The target is a BrnT family toxin from Candidatus Blackburnbacteria.

Target sequence, whose residues carry no prefix: MPKPVDLSTIEGFDWDEANTIHIAKHNVDPKEAEEVFFDPRYKTIDDPKHSKTEERFVVYGKTGTERLLTVVFTVRSRKFRVVSARDMNREERRLYGKET

Starting antibody Fv, with heavy (H:) and light (L:) chains each numbered sequentially: VH: QVQLVQSGAEVKKPGASVKVSCKASGYTFKDHAISWVRQAPGQGIEWMGWIFDAFRLVNYAQKVQGRVTMTTDRSTSTAYMDLRSLRSDDTAVYYCAREADGDEGSIIENVDLAVWGQGTTVTVSS VL: DVVMTQSPLSLPVTLGQPASISCRSSQSLVNRFGITLLNWFQQRPGQSPRRLIYKASNRDSGVPDRFSGSGSGTDFTLKISRVEAEDVGFYYCMQSIDGKATFGGGTKVEIK

The two are predicted to dock like this:
Amino acid sequence: MPKPVDLSTIEGFDWDEANTIHIAKHNVDPKEAEEVFFDPRYKTIDDPKHSKTEERFVVYGKTGTERLLTVVFTVRSRKFRVVSARDMNREERRLYGKET
Amino acid sequence: QVQLVQSGAEVKKPGASVKVSCKASGYTFKDHAISWVRQAPGQGIEWMGWIFDAFRLVNYAQKVQGRVTMTTDRSTSTAYMDLRSLRSDDTAVYYCAREADGDEGSIIENVDLAVWGQGTTVTVSS
Amino acid sequence: DVVMTQSPLSLPVTLGQPASISCRSSQSLVNRFGITLLNWFQQRPGQSPRRLIYKASNRDSGVPDRFSGSGSGTDFTLKISRVEAEDVGFYYCMQSIDGKATFGGGTKVEIK
């Protein structure tokens, strides 16, 4: 397995035109997507398929304005890169609300 | 019945390394962060860092950064803490601890130490 | 770094009487979601630490209701309403506001 990334070396979030435009199609702005990383009620979801170039992670989380998002991200060049962010669907909201 | 069971006591000389293990059971190992803390004889508790297997993240305390490596083996549900270049003031009981279930900490902002291992005494003497 | 200051260092108490332990942080422990990231731990002689209180005031599972936590911002208190013999040991507060943890120096509770 690849070595864990030290969070203290993370310089922030990696935003460019491509991923910003991509999440904007779901009416999500970068700030909302970033807030999910601070949600203490987040849920991890297995991503059964890795990309050939980098591993991706799926998280269900809530923004500061109570919006429920599904966020896919990776760690790239010491930054968190959000690959996708959208509202949870009905089943995802059920799983997010489920006590574990 | 979440349990964390640690490896046995170690006696080391200055300059050596020690690797303490923490075998977890009773839950899905990758889904919860494991922290390491230590307590020198007659002293308080010092947090050393955590590892989160699901996202392959670590967060080291600044005091030990550069000398510590935290790893996991998902197939055996075991966390490891490797401390290098040992000094006499590294003599301590080392504990692993796991976050609680539920809404205790975020990916970035929180350390949660709900369930504790039994401790591993590491003695560094010449 | 966040500095955590506990008082008193030593707290001799009479069985059945209340005990109160103070913890003060160098900065607010309230995060962007309004959650206070302050925990209390008990360490009985010869044992591993055990979490008592999380998020400043929530009792952990299995913790007797004689333990309570209170406070806000930078000033926090752990109270034991009626001390029992099993409560002897060290008590520590801990903060985690910045994704790293800092413990207070500890308070030794003993029966006089």
């Amino acid at each position: 397995m690849p070595k864990p990334v030290d969070l203290s070396t993370i310089e922030g979030f990696d935003w460019d035109e491509a991923n910003t435009i991509h999440i904007a199609k779901h009416n999500v702005d970068p700030k909302e997507a970033e807030e999910v990383f601070f949600d203490p009620r987040y849920k991890t979801i297995d991503d059964p398929k890795h990309s050939k170039t980098e591993e991706r992670f799926v998280v269900y989380g809530k923004t500061g304005t109570e919006r429920l998002l599904t966020v896919v991200f990776t760690v790239r060049s010491r930054k968190f890169r959000v690959v996708s962010a959208r509202d949870m669907n009905r089943e995802e909201r059920r799983l997010y609300g489920k006590e574990t | 019945q979440v349990q964390l069971v640690q490896s046995g006591a170690e006696v080391k000389k200055p300059g050596a390394s020690v690797k303490v293990s923490c075998k977890a059971s009773g839950y899905t190992f990758k889904d919860h962060a494991i922290s390491w803390v230590r307590q020198a004889p007659g002293q308080g508790i010092e947090w050393m860092g955590w590892i989160f297997d699901a996202f392959r993240l670590v967060n080291y305390a600044q005091k030990v950064q550069g000398r510590v490596t935290m790893t996991t083996d998902r197939s055996t549900s075991t966390a490891y803490m490797d401390l290098r270049s040992l000094r006499s003031d590294d003599t301590a009981v080392y504990y692993c601890a796991r976050e609680a279930d539920g809404d205790e900490g975020s990916i970035i902002e929180n350390v949660d130490l709900a369930v504790w291992g039994q401790g591993t005494t590491v003695t560094v003497s010449s | 770094d966040v500095v955590m200051t506990q008082s008193p260092l030593s707290l001799p108490v009479t069985l059945g009487q209340p005990a109160s332990i103070s913890c003060r942080s160098s900065q607010s422990l309230v995060n962007r979601f309004g959650i206070t990231l302050l925990n209390w731990f008990q360490q009985r002689p010869g044992q591993s630490p055990r979490r008592l209180i999380y998020k400043a005031s929530n009792r952990d599972s299995g913790v007797p209701d004689r333990f309570s936590g209170s406070g806000s911002g930078t000033d926090f208190t752990l109270k034991i309403s009626r001390v029992e013999a099993e409560d002897v040991g060290f008590y520590y507060c801990m903060q985690s506001i910045d994704g790293k943890a800092t413990f207070g120096g500890g308070t030794k509770v003993e029966i006089k």

All structures and binding outcomes here come from prediction, not measurement.

The first candidate combined H:D31N in CDR-H1 with H:I108L in CDR-H3. The aspartate had hydrogen-bonded to T44, while the isoleucine lay against F37, F38 and F80. Grafting the pair onto the starting design was predicted to improve its grip, and both were kept. H:N31 only grazed Y42 and T44, but H:L108 retained a backbone hydrogen bond to F37 and extended its packing to L7 and F13. Leucine branches farther from the backbone and may fill this hydrophobic pocket better, although neither substitution was tried alone.

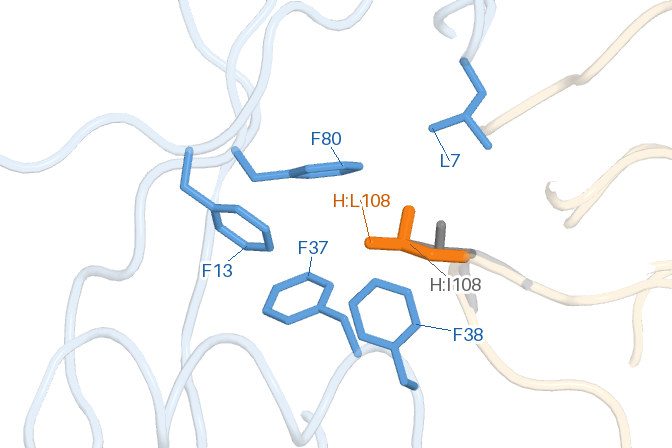
H:I108L with target L7, F13, F37, F38 and F80, showing the old side chain in gray, the new in orange and the target's residues in blue. Each close-up shows one of several predicted models, with close polar atoms joined by dashes; the text goes by what most predictions agree on, which may be fewer bonds.

Next came H:V58Y in CDR-H2 and L:R32Y in CDR-L1. The valine touched P4 and D6 and made backbone hydrogen bonds with V5 and L7; the arginine rested on F38. Following these substitutions, predicted binding was reduced. H:Y58 preserved the backbone bonds and added packing on V5, while L:Y32 left F38 to hydrogen-bond with E35. That polar contact may have been a poor exchange for covering an aromatic ring.

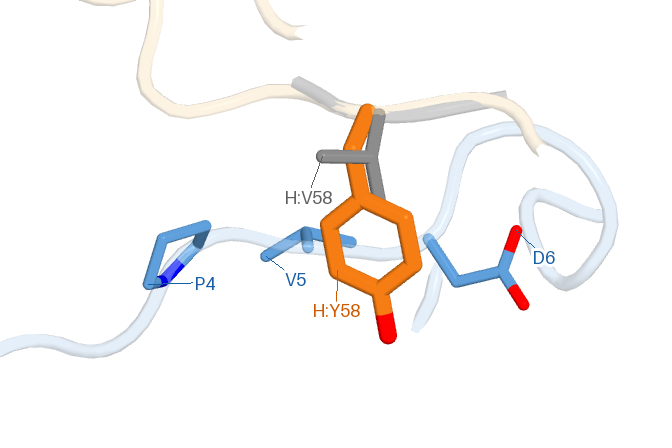
H:V58Y with target P4, V5 and D6.

H:I51V altered a residue that barely reached P4, and H:S106H one that sat against F38 and D39. With both, the binder was expected to bind far less avidly. H:V51 made no steady contact, H:H106 formed a backbone hydrogen bond to Y42, and neighbouring H:I107 lost its packing and backbone bond with F37. The larger histidine probably displaced CDR-H3.

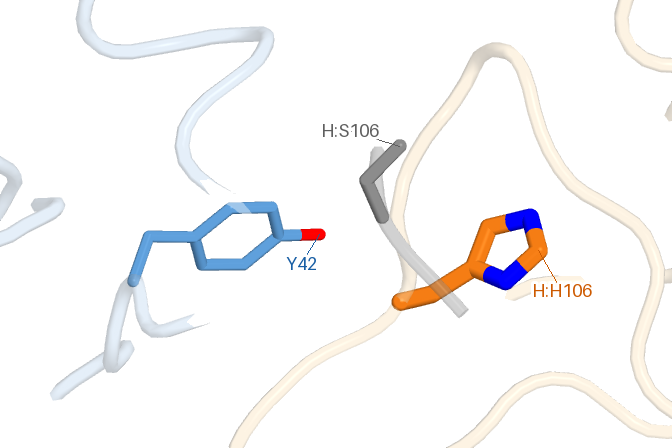
H:S106H with target Y42, the old binder laid onto the new pose.

H:R56A replaced an arginine that touched M1 and P2 and formed a salt bridge with E55. Its partner, H:I107V, shortened a residue lying on F37. When these were applied, the modelled interaction weakened. H:A56 kept the backbone bond to V5 and touched F57, but the salt bridge was gone. H:V107 only brushed Y42, and both it and H:L108 lost their backbone bonds to F37. Either the missing charge pair or the loosened loop could account for the decline.

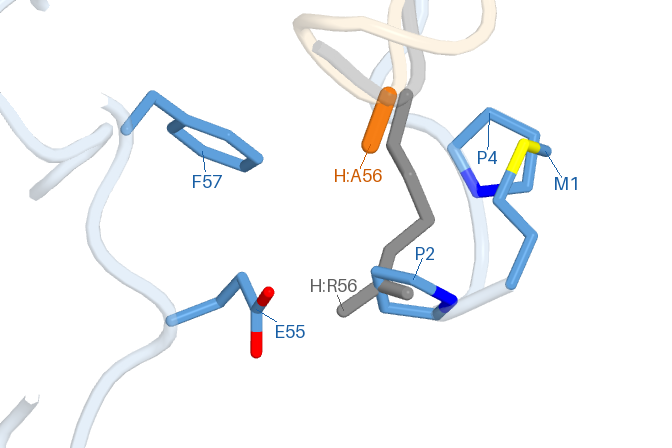
H:R56A with target M1, P2, P4, E55 and F57.

Another candidate paired H:F55M with H:E109R. The phenylalanine in CDR-H2 nestled among Y42, T44, F57, V59 and F73, and the glutamate lay on F38. This variant lost much of its predicted affinity. H:M55 no longer reached Y42 or V59, and H:R109 exchanged F38 for a hydrogen bond to Y42. A flexible methionine seems unable to cover the target's strands as a flat ring does, though the charge reversal may also have mattered.

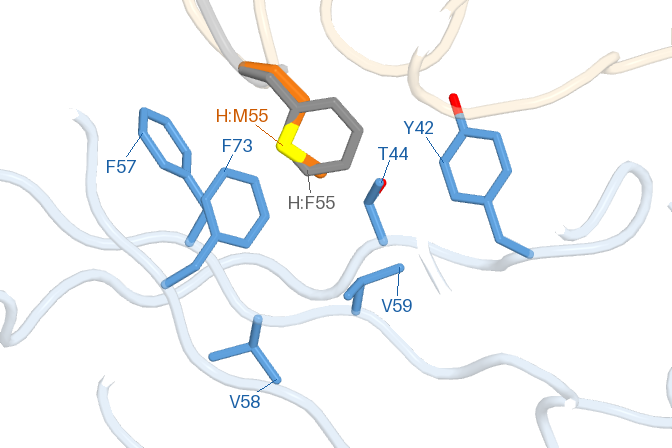
H:F55M with target Y42, T44, F57, V58, V59 and F73.

H:A54S added a hydroxyl at the edge of T44 and F57, while H:S106D put a charge where serine met F38 and D39. The computed result was far poorer binding. No reliable pose emerged, so any explanation is tentative, but aspartate could be repelled by D39 and, like histidine, be too large for this position.

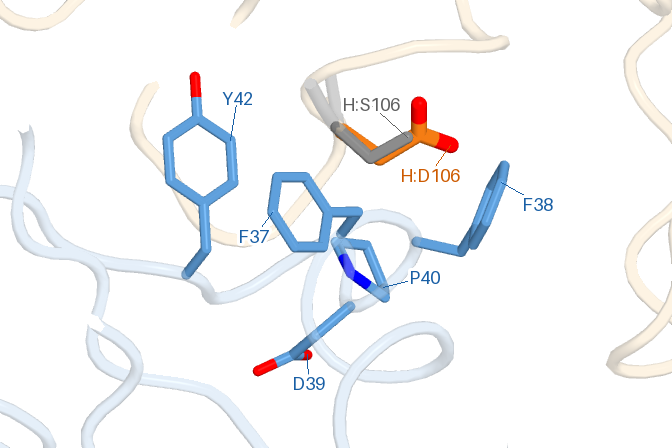
H:S106D with target F37, F38, D39, P40 and Y42.

H:L108Y changed the leucine in the pocket of L7, F13, F37, F38 and F80, and L:R32V changed the arginine on F38. Introducing them into the best design so far greatly loosened its predicted grip. The complex could not be modelled with confidence. Tyrosine may have crowded the pocket, and valine may have been too short to cover F38.

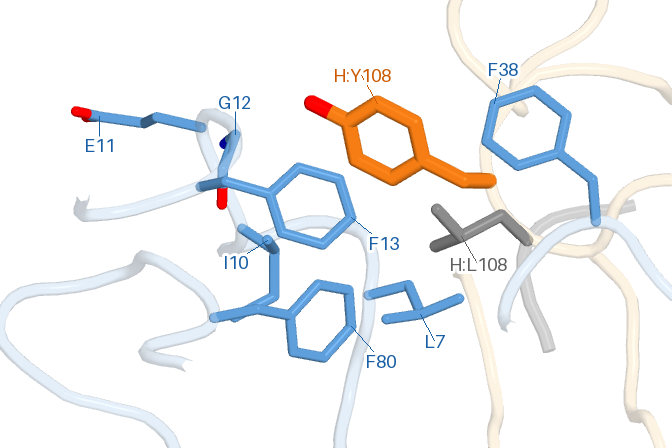
H:L108Y with target L7, I10, E11, G12, F13, F38 and F80.

The adjacent substitutions H:L57E and H:V58I affected a leucine resting on F80 and the valine whose backbone paired with V5 and L7. Afterwards, predicted binding was sharply reduced, with no dependable pose. Adding one methylene to valine is conservative, so the likelier cause was the cost of stripping water from a carboxylate beside F80.

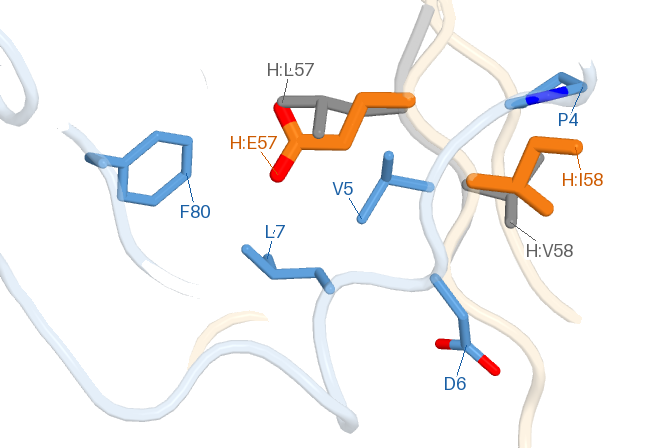
H:L57E and H:V58I with target P4, V5, D6, L7 and F80, the variant laid onto the earlier design's pose.

H:F52Y modified a ring packed against Y42, and H:L108F placed a ring in leucine's hydrophobic pocket. With these, the binder was expected to bind much less avidly. Yet H:Y52 added a hydrogen bond to Y42, and H:F108 retained all of leucine's partners. The contacts do not explain the loss, although the earlier tyrosine result also hints that the pocket disfavors aromatic bulk.

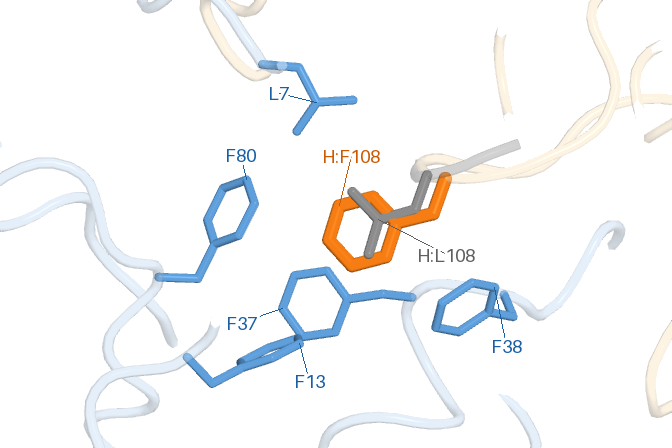
H:L108F with target L7, F13, F37, F38 and F80.

H:F55H was combined with L:F33Q, changing both the ring on the target's strands and a CDR-L1 ring against E35, F38, T63 and G64. When they were applied, the modelled interaction weakened severely. No convincing pose remained, plausibly because two patches of nonpolar packing had been handed to polar side chains.

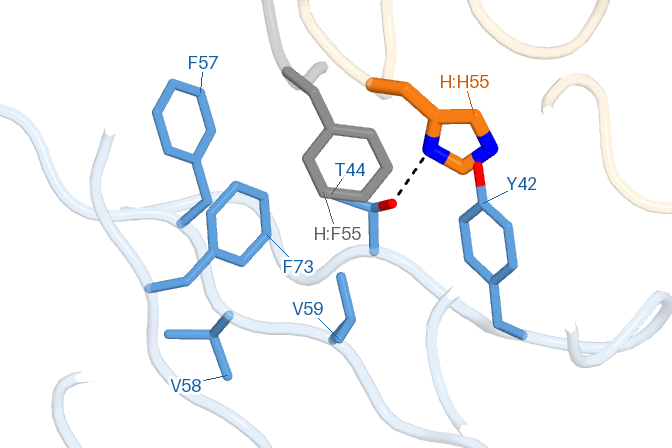
H:F55H with target Y42, T44, F57, V58, V59 and F73.

H:A54D and H:I107Y replaced the alanine skirting T44 and F57 and the isoleucine anchored on F37. The variant suffered a large loss of predicted affinity, and its placement was uncertain. As with serine, a larger, polar residue may not suit H:54, while tyrosine could have disturbed the backbone pairing with F37.

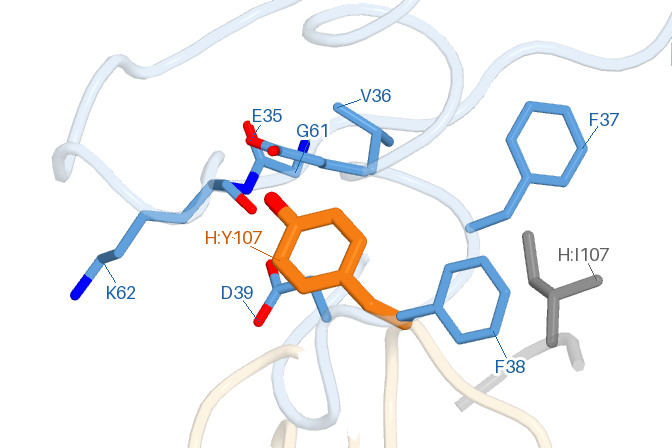
H:I107Y with target E35, V36, F37, F38, D39, G61 and K62, the variant laid onto the earlier design's pose.

H:F52M removed the ring against Y42, and H:D103I replaced a CDR-H3 aspartate that by then scarcely touched P40. The prediction was improved binding, and both were carried forward. H:M52 only grazed Y42, and H:I103 lay lightly by P40 and R41. Elsewhere, framework H:Y60 gained packing on D6 and H:Q65 a hydrogen bond to S8. The substituted residues' own contacts do not explain the gain, which may reflect a resettling of the interface.

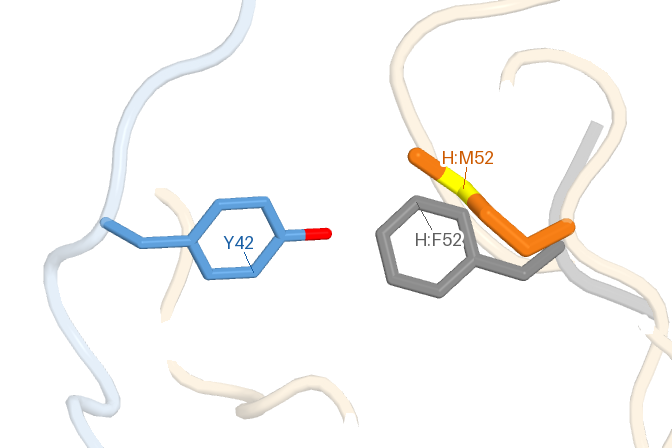
H:F52M with target Y42.

H:F55Y and L:F33Y each added a hydroxyl, one to the ring among Y42, T44, F57, V59 and F73, the other to the ring now against F38, D39, P40, T63 and G64. Grafting them onto the best design so far markedly loosened its predicted grip. H:Y55 hydrogen-bonded to the backbone of V58 but lost V59; L:Y33 bonded to the backbones of E35 and K62 but lost P40. The new bonds apparently did not repay the lost packing and the cost of burying hydroxyls.

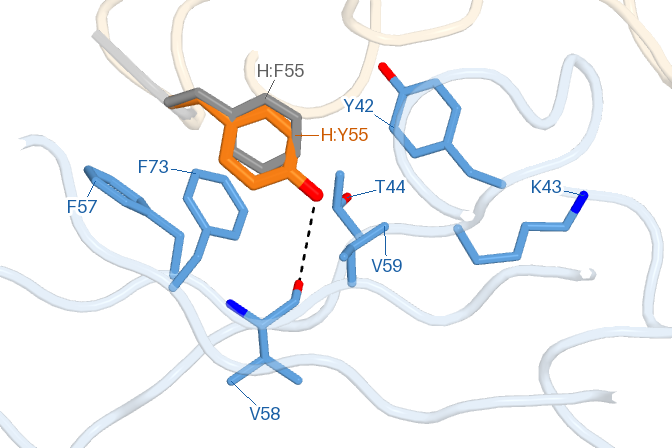
H:F55Y with target Y42, K43, T44, F57, V58, V59 and F73.

H:M52R and H:G105S changed two marginal contacts, the methionine near Y42 and a glycine near P40 and Y42. Following this pair, predicted binding was enhanced, and both were retained. H:R52 still hardly touched Y42, but H:S105 made a backbone hydrogen bond with P40. Serine, being less flexible than glycine, may have steadied CDR-H3, though its contribution was not isolated.

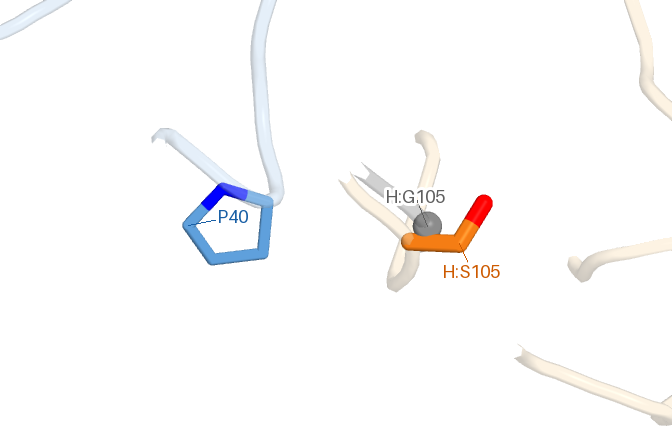
H:G105S with target P40.

H:L57D altered the leucine on F80, and H:I103F the isoleucine that had come to rest on Y42. With these, the binder was expected to bind far less avidly, and no trustworthy pose was found. As with glutamate, an acid beside F80 is the likely liability, although the bulkier phenylalanine may have contributed.

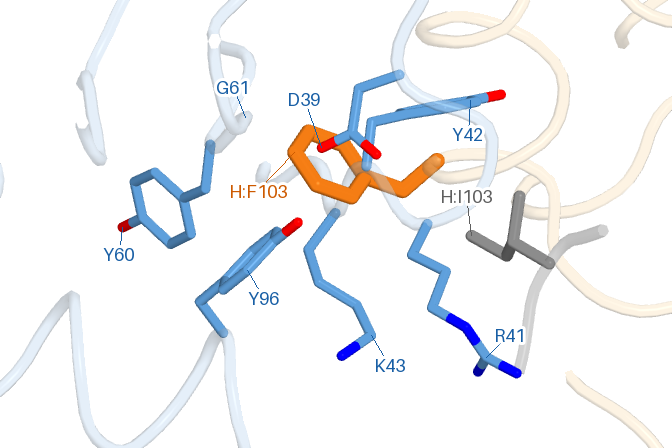
H:I103F with target D39, R41, Y42, K43, Y60, G61 and Y96, the variant laid onto the earlier design's pose.

The best design overall carried H:D31N, H:F52R, H:D103I, H:G105S and H:I108L. It had a confidently modelled interface and was predicted to bind far better than the start.

Its sequence: VH: QVQLVQSGAEVKKPGASVKVSCKASGYTFKNHAISWVRQAPGQGIEWMGWIRDAFRLVNYAQKVQGRVTMTTDRSTSTAYMDLRSLRSDDTAVYYCAREADGIESSILENVDLAVWGQGTTVTVSS VL: DVVMTQSPLSLPVTLGQPASISCRSSQSLVNRFGITLLNWFQQRPGQSPRRLIYKASNRDSGVPDRFSGSGSGTDFTLKISRVEAEDVGFYYCMQSIDGKATFGGGTKVEIK

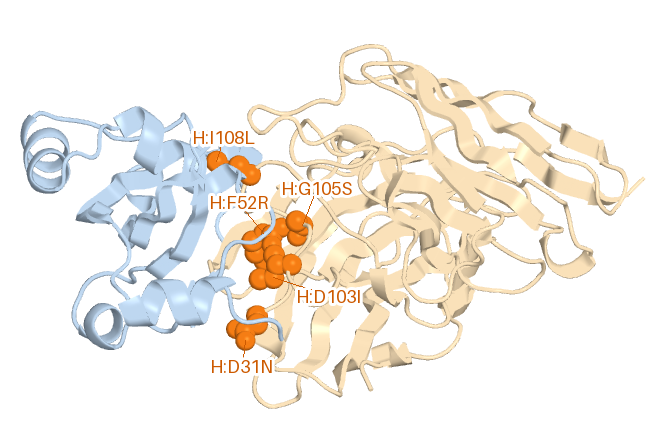
The whole final complex, with the target pale blue, the binder pale orange and side chains that differ from the start as orange spheres.

For this target, the predictions favor closely fitted nonpolar side chains: phenylalanine at H:55 on the strands around F57, leucine at H:57 on F80, isoleucine at H:107 on F37, leucine at H:108 between L7, F13, F37, F38 and F80, and phenylalanine at L:33 by F38. Backbone hydrogen bonds hold these in register, from H:56 and H:58 to V5 and L7, and from H:105, H:107 and H:108 to P40 and F37. Salt bridges from H:K30 to D46, H:R56 to E55 and H:E104 to R41 complete the interface. H:54 and H:106 appear best kept small, whereas H:52 needs no ring.

Because substitutions came in pairs, these preferences remain inferences. The predictions disfavor acids at H:57, aromatic bulk at H:107 or H:108, and polar replacements at H:55 or L:33, even those that add hydrogen bonds.